The target is the tRNA-specific adenosine deaminase of Phytoplasma, an enzyme that converts adenosine to inosine in tRNA. The site is a largely hydrophobic stretch of helices and neighbouring loops, bordered by polar and positively charged side chains.

Target sequence: MTQNDKNLFFMKAAFQEAYKAYLKKEVPVGAVVVLNNQIIARAHNNRKQKNLFFGHAEFLALIKANKKLKNRRLTNSSVYVTLEPCLMCAGALIQAGVKHVYYGAADSKTGCIKSLLTSFELPLPHKVIAHSGFLAQESSDLLKTFFQQLRKKDGSKKTKNTSILL

Starting design, a 69-residue minibinder: DSNVEADKKLMEFLEDHYEFMEMTYDYMMGIFDKLVERHPTEKSRKLRDSFREQMERAMRDLKEYMASL

The predicted pose of the binder on its target:
Amino acid sequence: MTQNDKNLFFMKAAFQEAYKAYLKKEVPVGAVVVLNNQIIARAHNNRKQKNLFFGHAEFLALIKANKKLKNRRLTNSSVYVTLEPCLMCAGALIQAGVKHVYYGAADSKTGCIKSLLTSFELPLPHKVIAHSGFLAQESSDLLKTFFQQLRKKDGSKKTKNTSILL
Amino acid sequence: DSNVEADKKLMEFLEDHYEFMEMTYDYMMGIFDKLVERHPTEKSRKLRDSFREQMERAMRDLKEYMASL
């Protein structure tokens, strides 16, 4: 099994989490944390149920992984997330010592890997390697479908794009 | 008794979340302060300031929510 096959498998797991959020009428973003080729944590966006203190799926997955391992650092871990991380989540990935982040859809408004800012290219003591393109179209389509449905319900008022952007 | 256990689990989760935010804040602010010191540019200062503002607001909001429970 190639690394690309494993990466696709894990990104599919993150997408399943995103779909769970979609079914709960939450912004459909999902994430998994992988260590030693095993998913050790998984989460999806849960903003509506917890209001302000839930950030993005990757942030929640990191917290769960930290708790499971009883370790502040997730050295040599990989994170798979269906949407490009924002600045706060990029900071959390760096702080946690994540080695690789794989993301699906680009986030042109608040993404901090390629879109608005290249956070992982900073001169940091720990370098996170970012990879794009895994289930990017599928992840983008799910987000577009969610916000289109939200817009139709709201009578086309000023709702547009993903709410996880801030 | 299941309601009491669920409330206790929620509070434990919120405390874990806040601690993780504090760890992220402390670590990244140290890095950004050094970045600004070594590369005193508008870009580096805006990056640090944006991170601080977003993180402090999120931490404040969570702390206020926890206090309301």

All structures here are computed, as is every judgement that a change strengthens, weakens or preserves binding.

The binder lays two helices across the site. Helix 1 runs from target L60 and I63, past G91 and I94, to the loop around P123, while helix 2 meets target L87, M88 and F53. Each variant makes two substitutions in the baseline, the best binder so far.

The first variant combines H17→L and L47→E. H17, on helix 1, lies against target F59 and I63, and L47, on helix 2, against target L87 and L122. The pair comes out behind in the prediction and is dropped. No reliable pose emerges, but a charged glutamate between two leucines is a plausible cost.

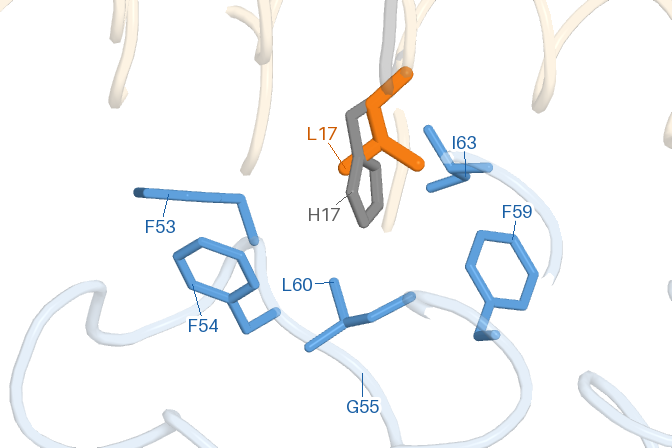
H17→L overlaid on the baseline pose near target F59 and I63, with the old side chain gray, the new one orange and target residues blue. Dashes in these pictures mark polar contacts in a single prediction; only those that persist from model to model count as bonds in the text.

Next come M23→D, on helix 1 beside target R72 and Q95, and M55→L, on helix 2 against target M88. Predicted binding is much weaker, and the binder's placement becomes uncertain. Aspartate might seem a natural partner for arginine, but both replacements are shorter than methionine and may fail to reach the surfaces it covers.

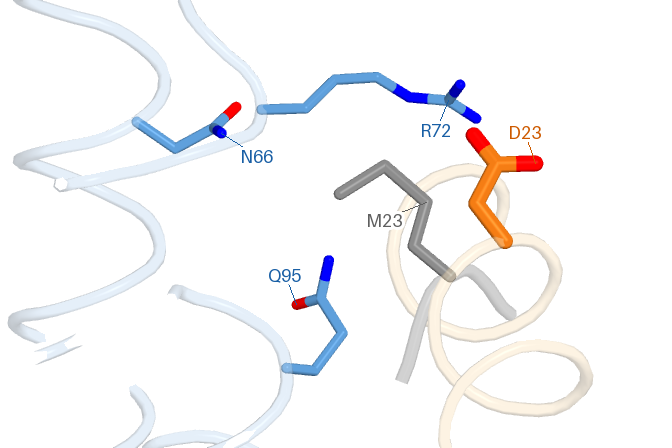
M23→D overlaid on the baseline pose, with target N66, R72 and Q95.

F32→Y and L62→M alter residues that only graze the target, at L122 and F53 respectively. The result is a large predicted loss, with no dependable pose. Such light contacts do not explain it.

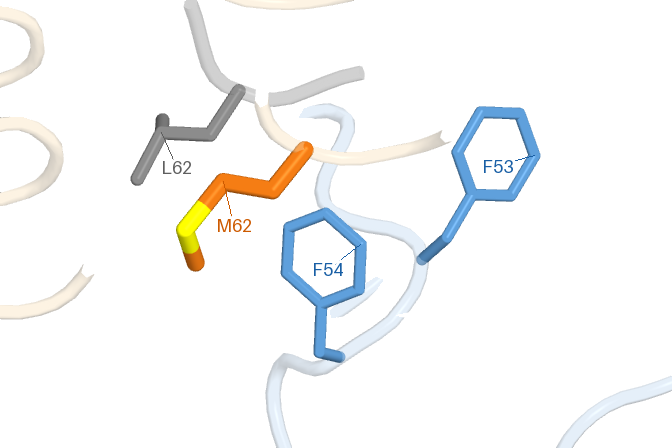
Binder L62→M beside target F53 and F54.

Y27→K and L35→H both fall on helix 1, where Y27 rests on target I94 and Q95, and L35 on target P123. This variant comes out far ahead in the prediction and becomes the baseline. H35 hydrogen-bonds to the backbone of target F120 and packs against F120, L122 and P123 in that loop. K27 still touches target Q95, although it sits near the like charge of target R73. Binder I31 moves from target P125 to P123, and binder F13 and H17 pick up target K50 and L52, respectively. Histidine may suit the loop by offering both a flat ring and a polar group, but the credit cannot be divided between the substitutions.

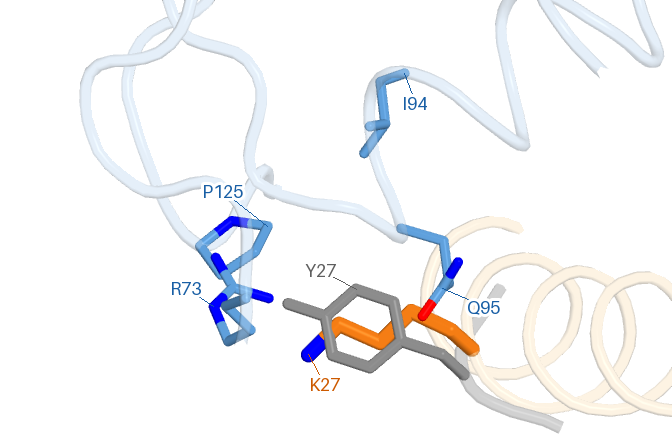
Y27→K with target R73, I94, Q95 and P125.

With K27 and H35 in place, H39→K changes a loop residue that brushes target E121, and Y65→L a helix 2 residue now lying against target N51. The variant underperforms badly in silico and cannot be placed with confidence. Leucine may be a poorer neighbour than tyrosine for this polar edge of the site.

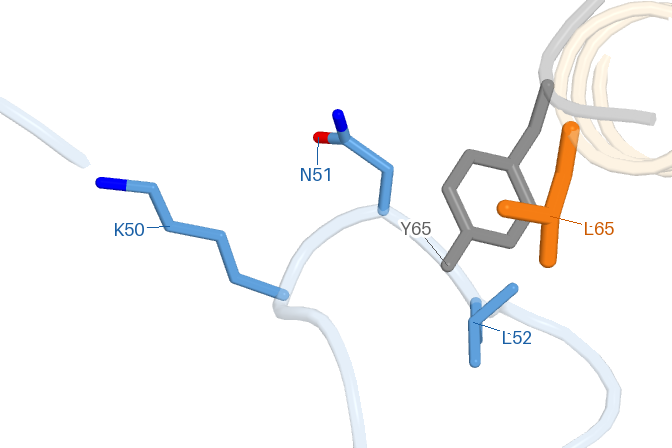
Y65→L near target K50, N51 and L52.

L47→A and S50→N sit a turn apart on helix 2. L47 now contacts target L87, L116 and F120, while S50 just reaches target L87. Together they are expected to hurt considerably. There is no trustworthy pose, but alanine would probably leave a gap in that hydrophobic cluster.

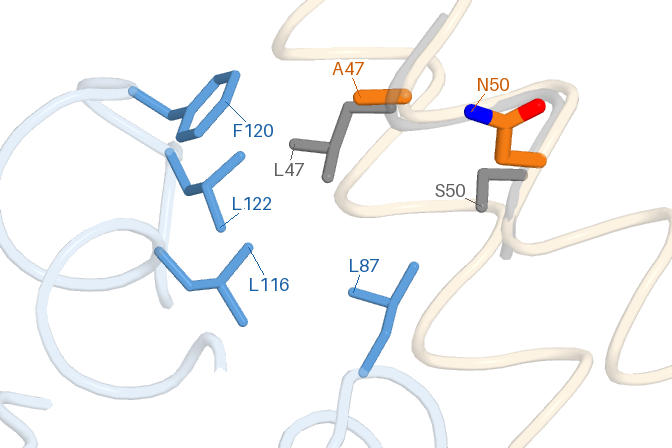
L47→A and S50→N overlaid on the baseline pose, with target L87, L116, F120 and L122.

F20→L and F51→Y change an aromatic residue on each helix. F20 covers target F59, L62 and I63, and F51 covers target L87 and M88. Predicted binding falls sharply, leaving the pose unresolved. Leucine offers less surface than the ring and tyrosine adds a hydroxyl that is costly to bury, so either could be responsible.

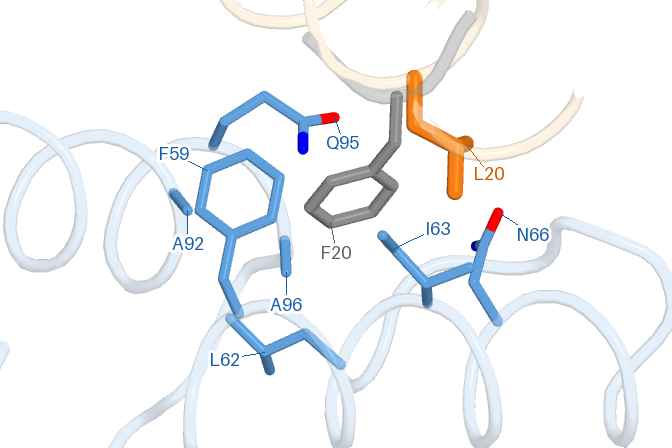
F20→L overlaid on the baseline pose, among target F59, L62, I63 and A96.

Another variant pairs L47→V, in the cluster of target L87, L116 and F120, with Y65→H, next to target N51. It lands far behind in the prediction, without a settled pose. Valine is hydrophobic, but its shorter reach and lower helix propensity may matter, as may the loss of the tyrosine.

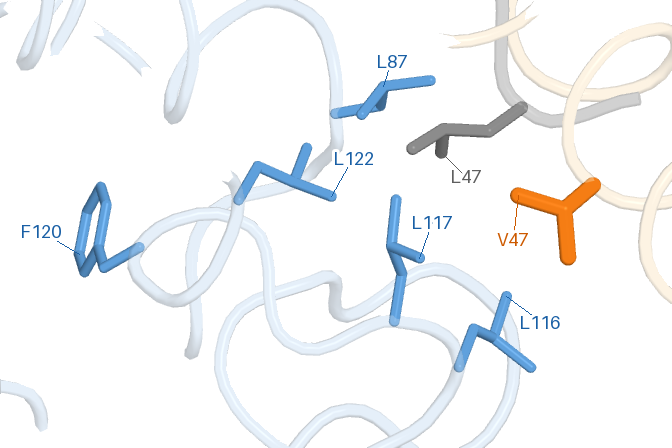
L47→V with target L87, L116, F120 and L122.

L14→Y enlarges a helix 1 residue that skims target K50 and L52, and comes with F51→Y, over target L87 and M88. The predicted loss is large, and no clear binding arrangement appears. Both variants containing Y51 fare poorly, which suggests, without isolating it, that the hydroxyl is unwelcome on this nonpolar patch.

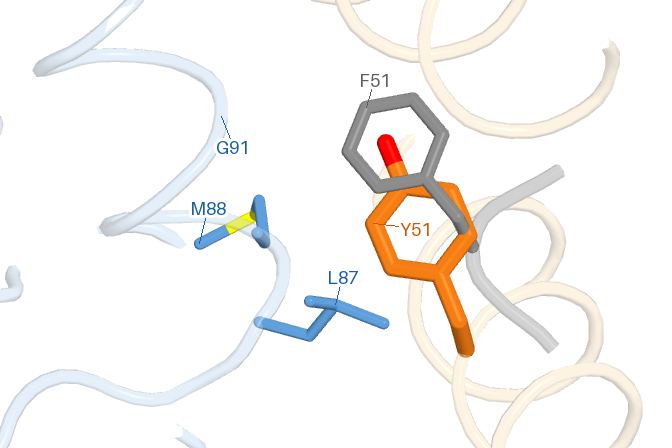
F51→Y beside target L87, M88 and G91.

In the middle of helix 1, T24→I replaces a residue set against target G91, A92 and Q95, while K27→N replaces one touching target Q95 near R73. Computed binding is far weaker, and the pose is uncertain. Glycine and alanine let a partner helix approach closely, so isoleucine may be too bulky here. Any relief of charge repulsion is apparently insufficient.

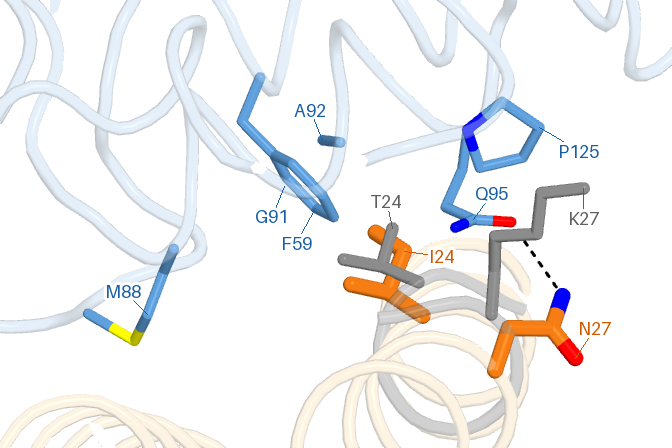
T24→I and K27→N with target G91, A92, Q95 and P125.

F32→R and S50→L follow. In this baseline F32 leans on target L116 and L122, and S50 has only glancing contact with target L87. The pair underperforms by a wide margin in silico and yields no convincing pose. A likely cost is the exchange of an aromatic ring for a charge beside two leucines.

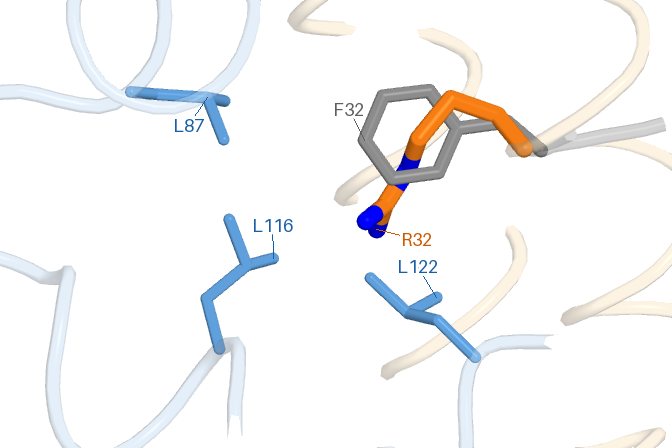
F32→R overlaid on the baseline pose, with target L87, L116 and L122.

M21→E alters a helix 1 contact with target F54 and F59, and L47→I the helix 2 contact with target L87, L116 and F120. These are expected to hurt greatly, and the binder has no well-defined position. Glutamate against two phenylalanines is the more obvious suspect, though isoleucine's different branching could contribute.

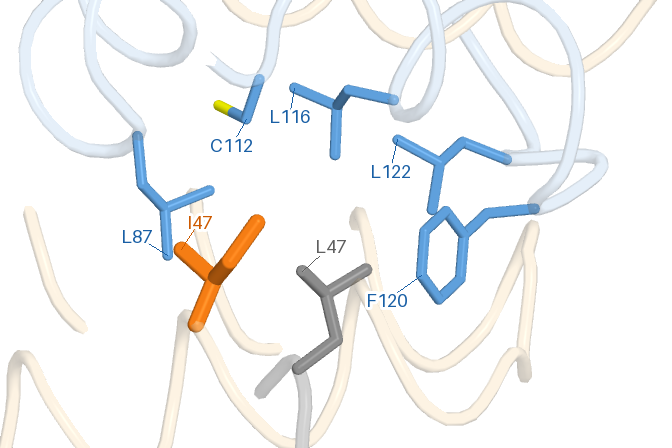
L47→I overlaid on the baseline pose, near target L87, L116 and F120.

H17→L returns, this time with K46→Q. H17 is surrounded by target L52, F54, F59 and I63, whereas K46, on helix 2, makes no lasting target contact. Predicted binding is much weaker. The binder shifts, bringing L17 onto target A92, while binder F13 loses target K50 and L52 and binder T24 loses target G91. Leucine may favor a different patch at the expense of contacts along the helix.

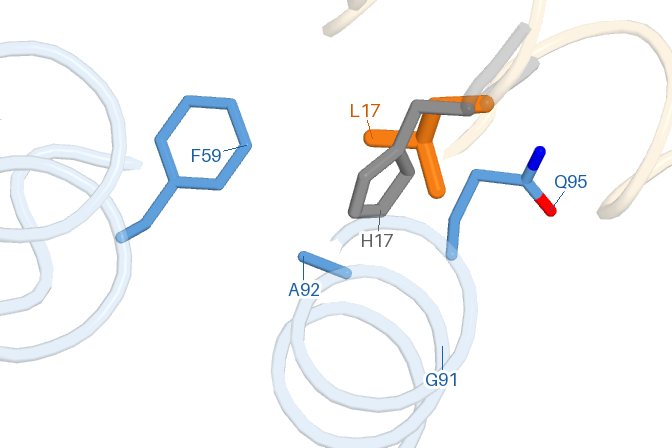
H17→L with target F59, G91, A92 and Q95, the old binder overlaid on the new pose.

H17→Y puts a larger ring in that same spot, and K27→Y restores the starting residue where lysine lies by target Q95 and R73. The variant comes out far behind in the prediction. In a shifted pose, Y17 contacts target F59, M88 and A92 and hydrogen-bonds to the M88 backbone, but Y27 finds no stable partner. Binder F13, M23 and F32 lose target K50, Q95 and L116, respectively. The new hydrogen bond seems not to repay that lost packing.

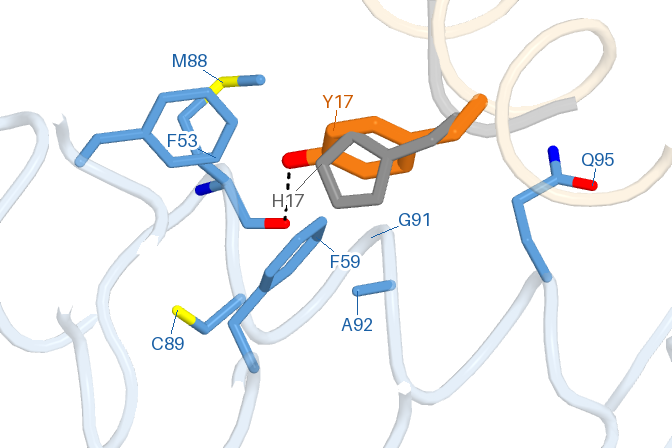
H17→Y with target F59, M88 and A92, the old binder overlaid on the new pose.

H17→G removes the side chain lying among target L52, F54, F59 and I63, while K34→E reverses the charge of a helix 1 residue touching target P123. This brings a predicted gain, and both substitutions join the baseline. G17 scarcely meets the target, and E34 keeps target P123. Binder F13 trades target K50 and L52 for F54, I63 and K64, and binder Y65 leaves target N51. Clearing space at position 17 may let F13 settle onto the target helix, which would fit the poorer showing of leucine and tyrosine there. E34 could also help, since the target is positively charged overall.

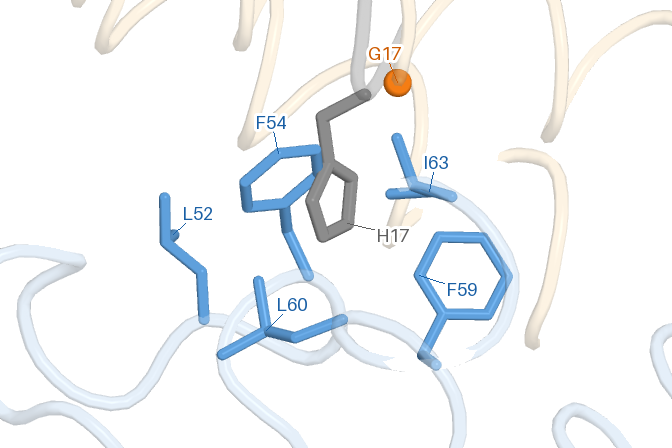
H17→G with target L52, F54, F59, L60 and I63.

On this baseline, M23→Y and T24→Q change two neighbours of target Q95. M23 rests against it, and T24 hydrogen-bonds to it while also touching target G91 and A92. The predicted loss is large. Y23 turns to target R72, and Q24 keeps target A92 and Q95 but gives up G91 and the hydrogen bond. Binder M28 gains target Q95, binder K27 moves away from target R73, and binder F20 loses target A96. As with isoleucine, a larger residue at position 24 may disturb a close fit.

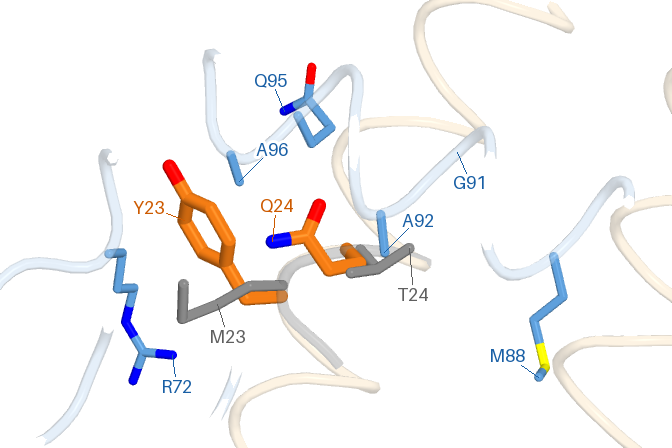
T24→Q and M23→Y with target R72, G91, A92 and Q95.

Toward the end of helix 2, L62→E replaces a contact with target F54, and Y65→G one with target L52. Modelled binding is far weaker, with no reliable placement. Charging one nonpolar contact and deleting the other probably loosens this end, and glycine may also fray the helix.

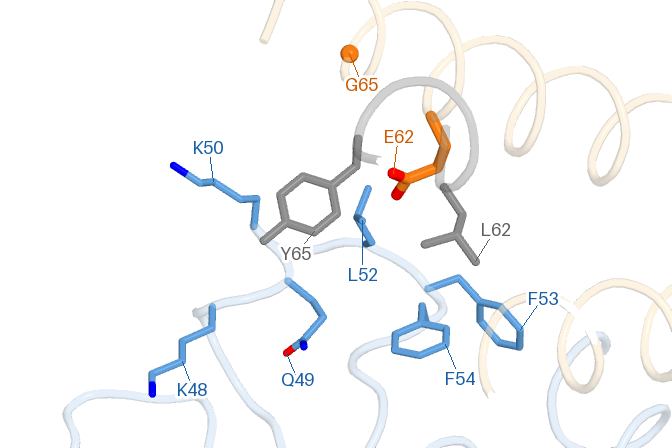
Binder L62→E and Y65→G overlaid on the baseline pose, near target L52, F53 and F54.

L14→K and M28→E introduce charges on helix 1, where L14 meets target F54 and M28 lies across target G91 and I94. The variant underperforms heavily in silico, and its pose is undetermined. Both charges would probably have to shed water against surfaces that offer little in return.

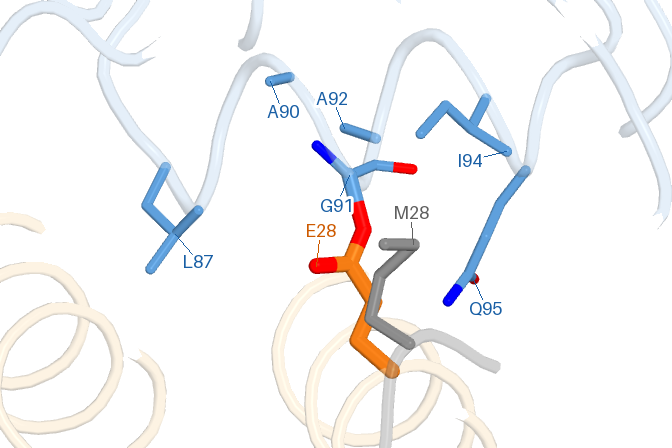
M28→E with target L87, G91, I94 and Q95.

The best design overall carries Y27→K, L35→H, H17→G and K34→E. Its predicted binding is far stronger than that of the start, and its interface is modelled with confidence.

Final sequence: DSNVEADKKLMEFLEDGYEFMEMTYDKMMGIFDEHVERHPTEKSRKLRDSFREQMERAMRDLKEYMASL

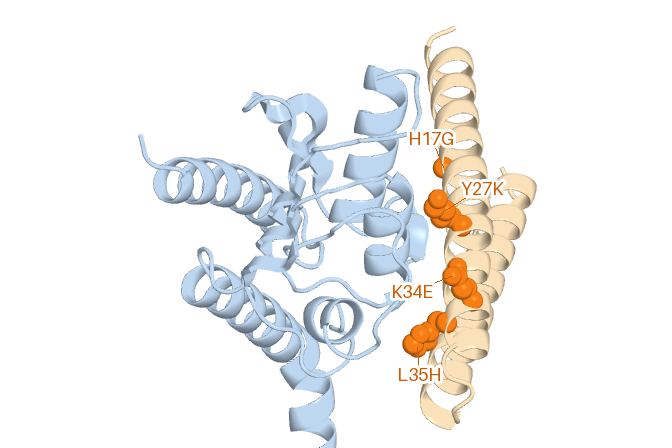
The final complex, with the target pale blue, the binder pale orange and side chains that differ from the start as orange spheres.

The predictions favor a continuous hydrophobic face across both helices, although paired substitutions leave each individual preference an inference. On helix 1, F13, L14, F20 and M21 supply large nonpolar side chains for the target patch around F54, F59 and I63. Binder M28 covers target G91 and I94, and binder F32 covers target L116 and L122. On helix 2, leucine at 47, phenylalanine at 51 and methionine at 55 serve the region around target L87 and M88, while binder L62 and Y65 meet target F54 and L52.

Where the helices come close, the predictions favor small residues, glycine at binder position 17 and threonine at 24. Polar groups fit mainly at the margins: binder D16 forms a salt bridge with target K67, binder K27 lies by target Q95, and binder E34 and H35 face the target loop from F120 to P123. The changes to avoid, by the same predictions, are charges or added hydroxyls on the nonpolar face, shortened hydrophobic anchors, and bulk at positions 17 and 24.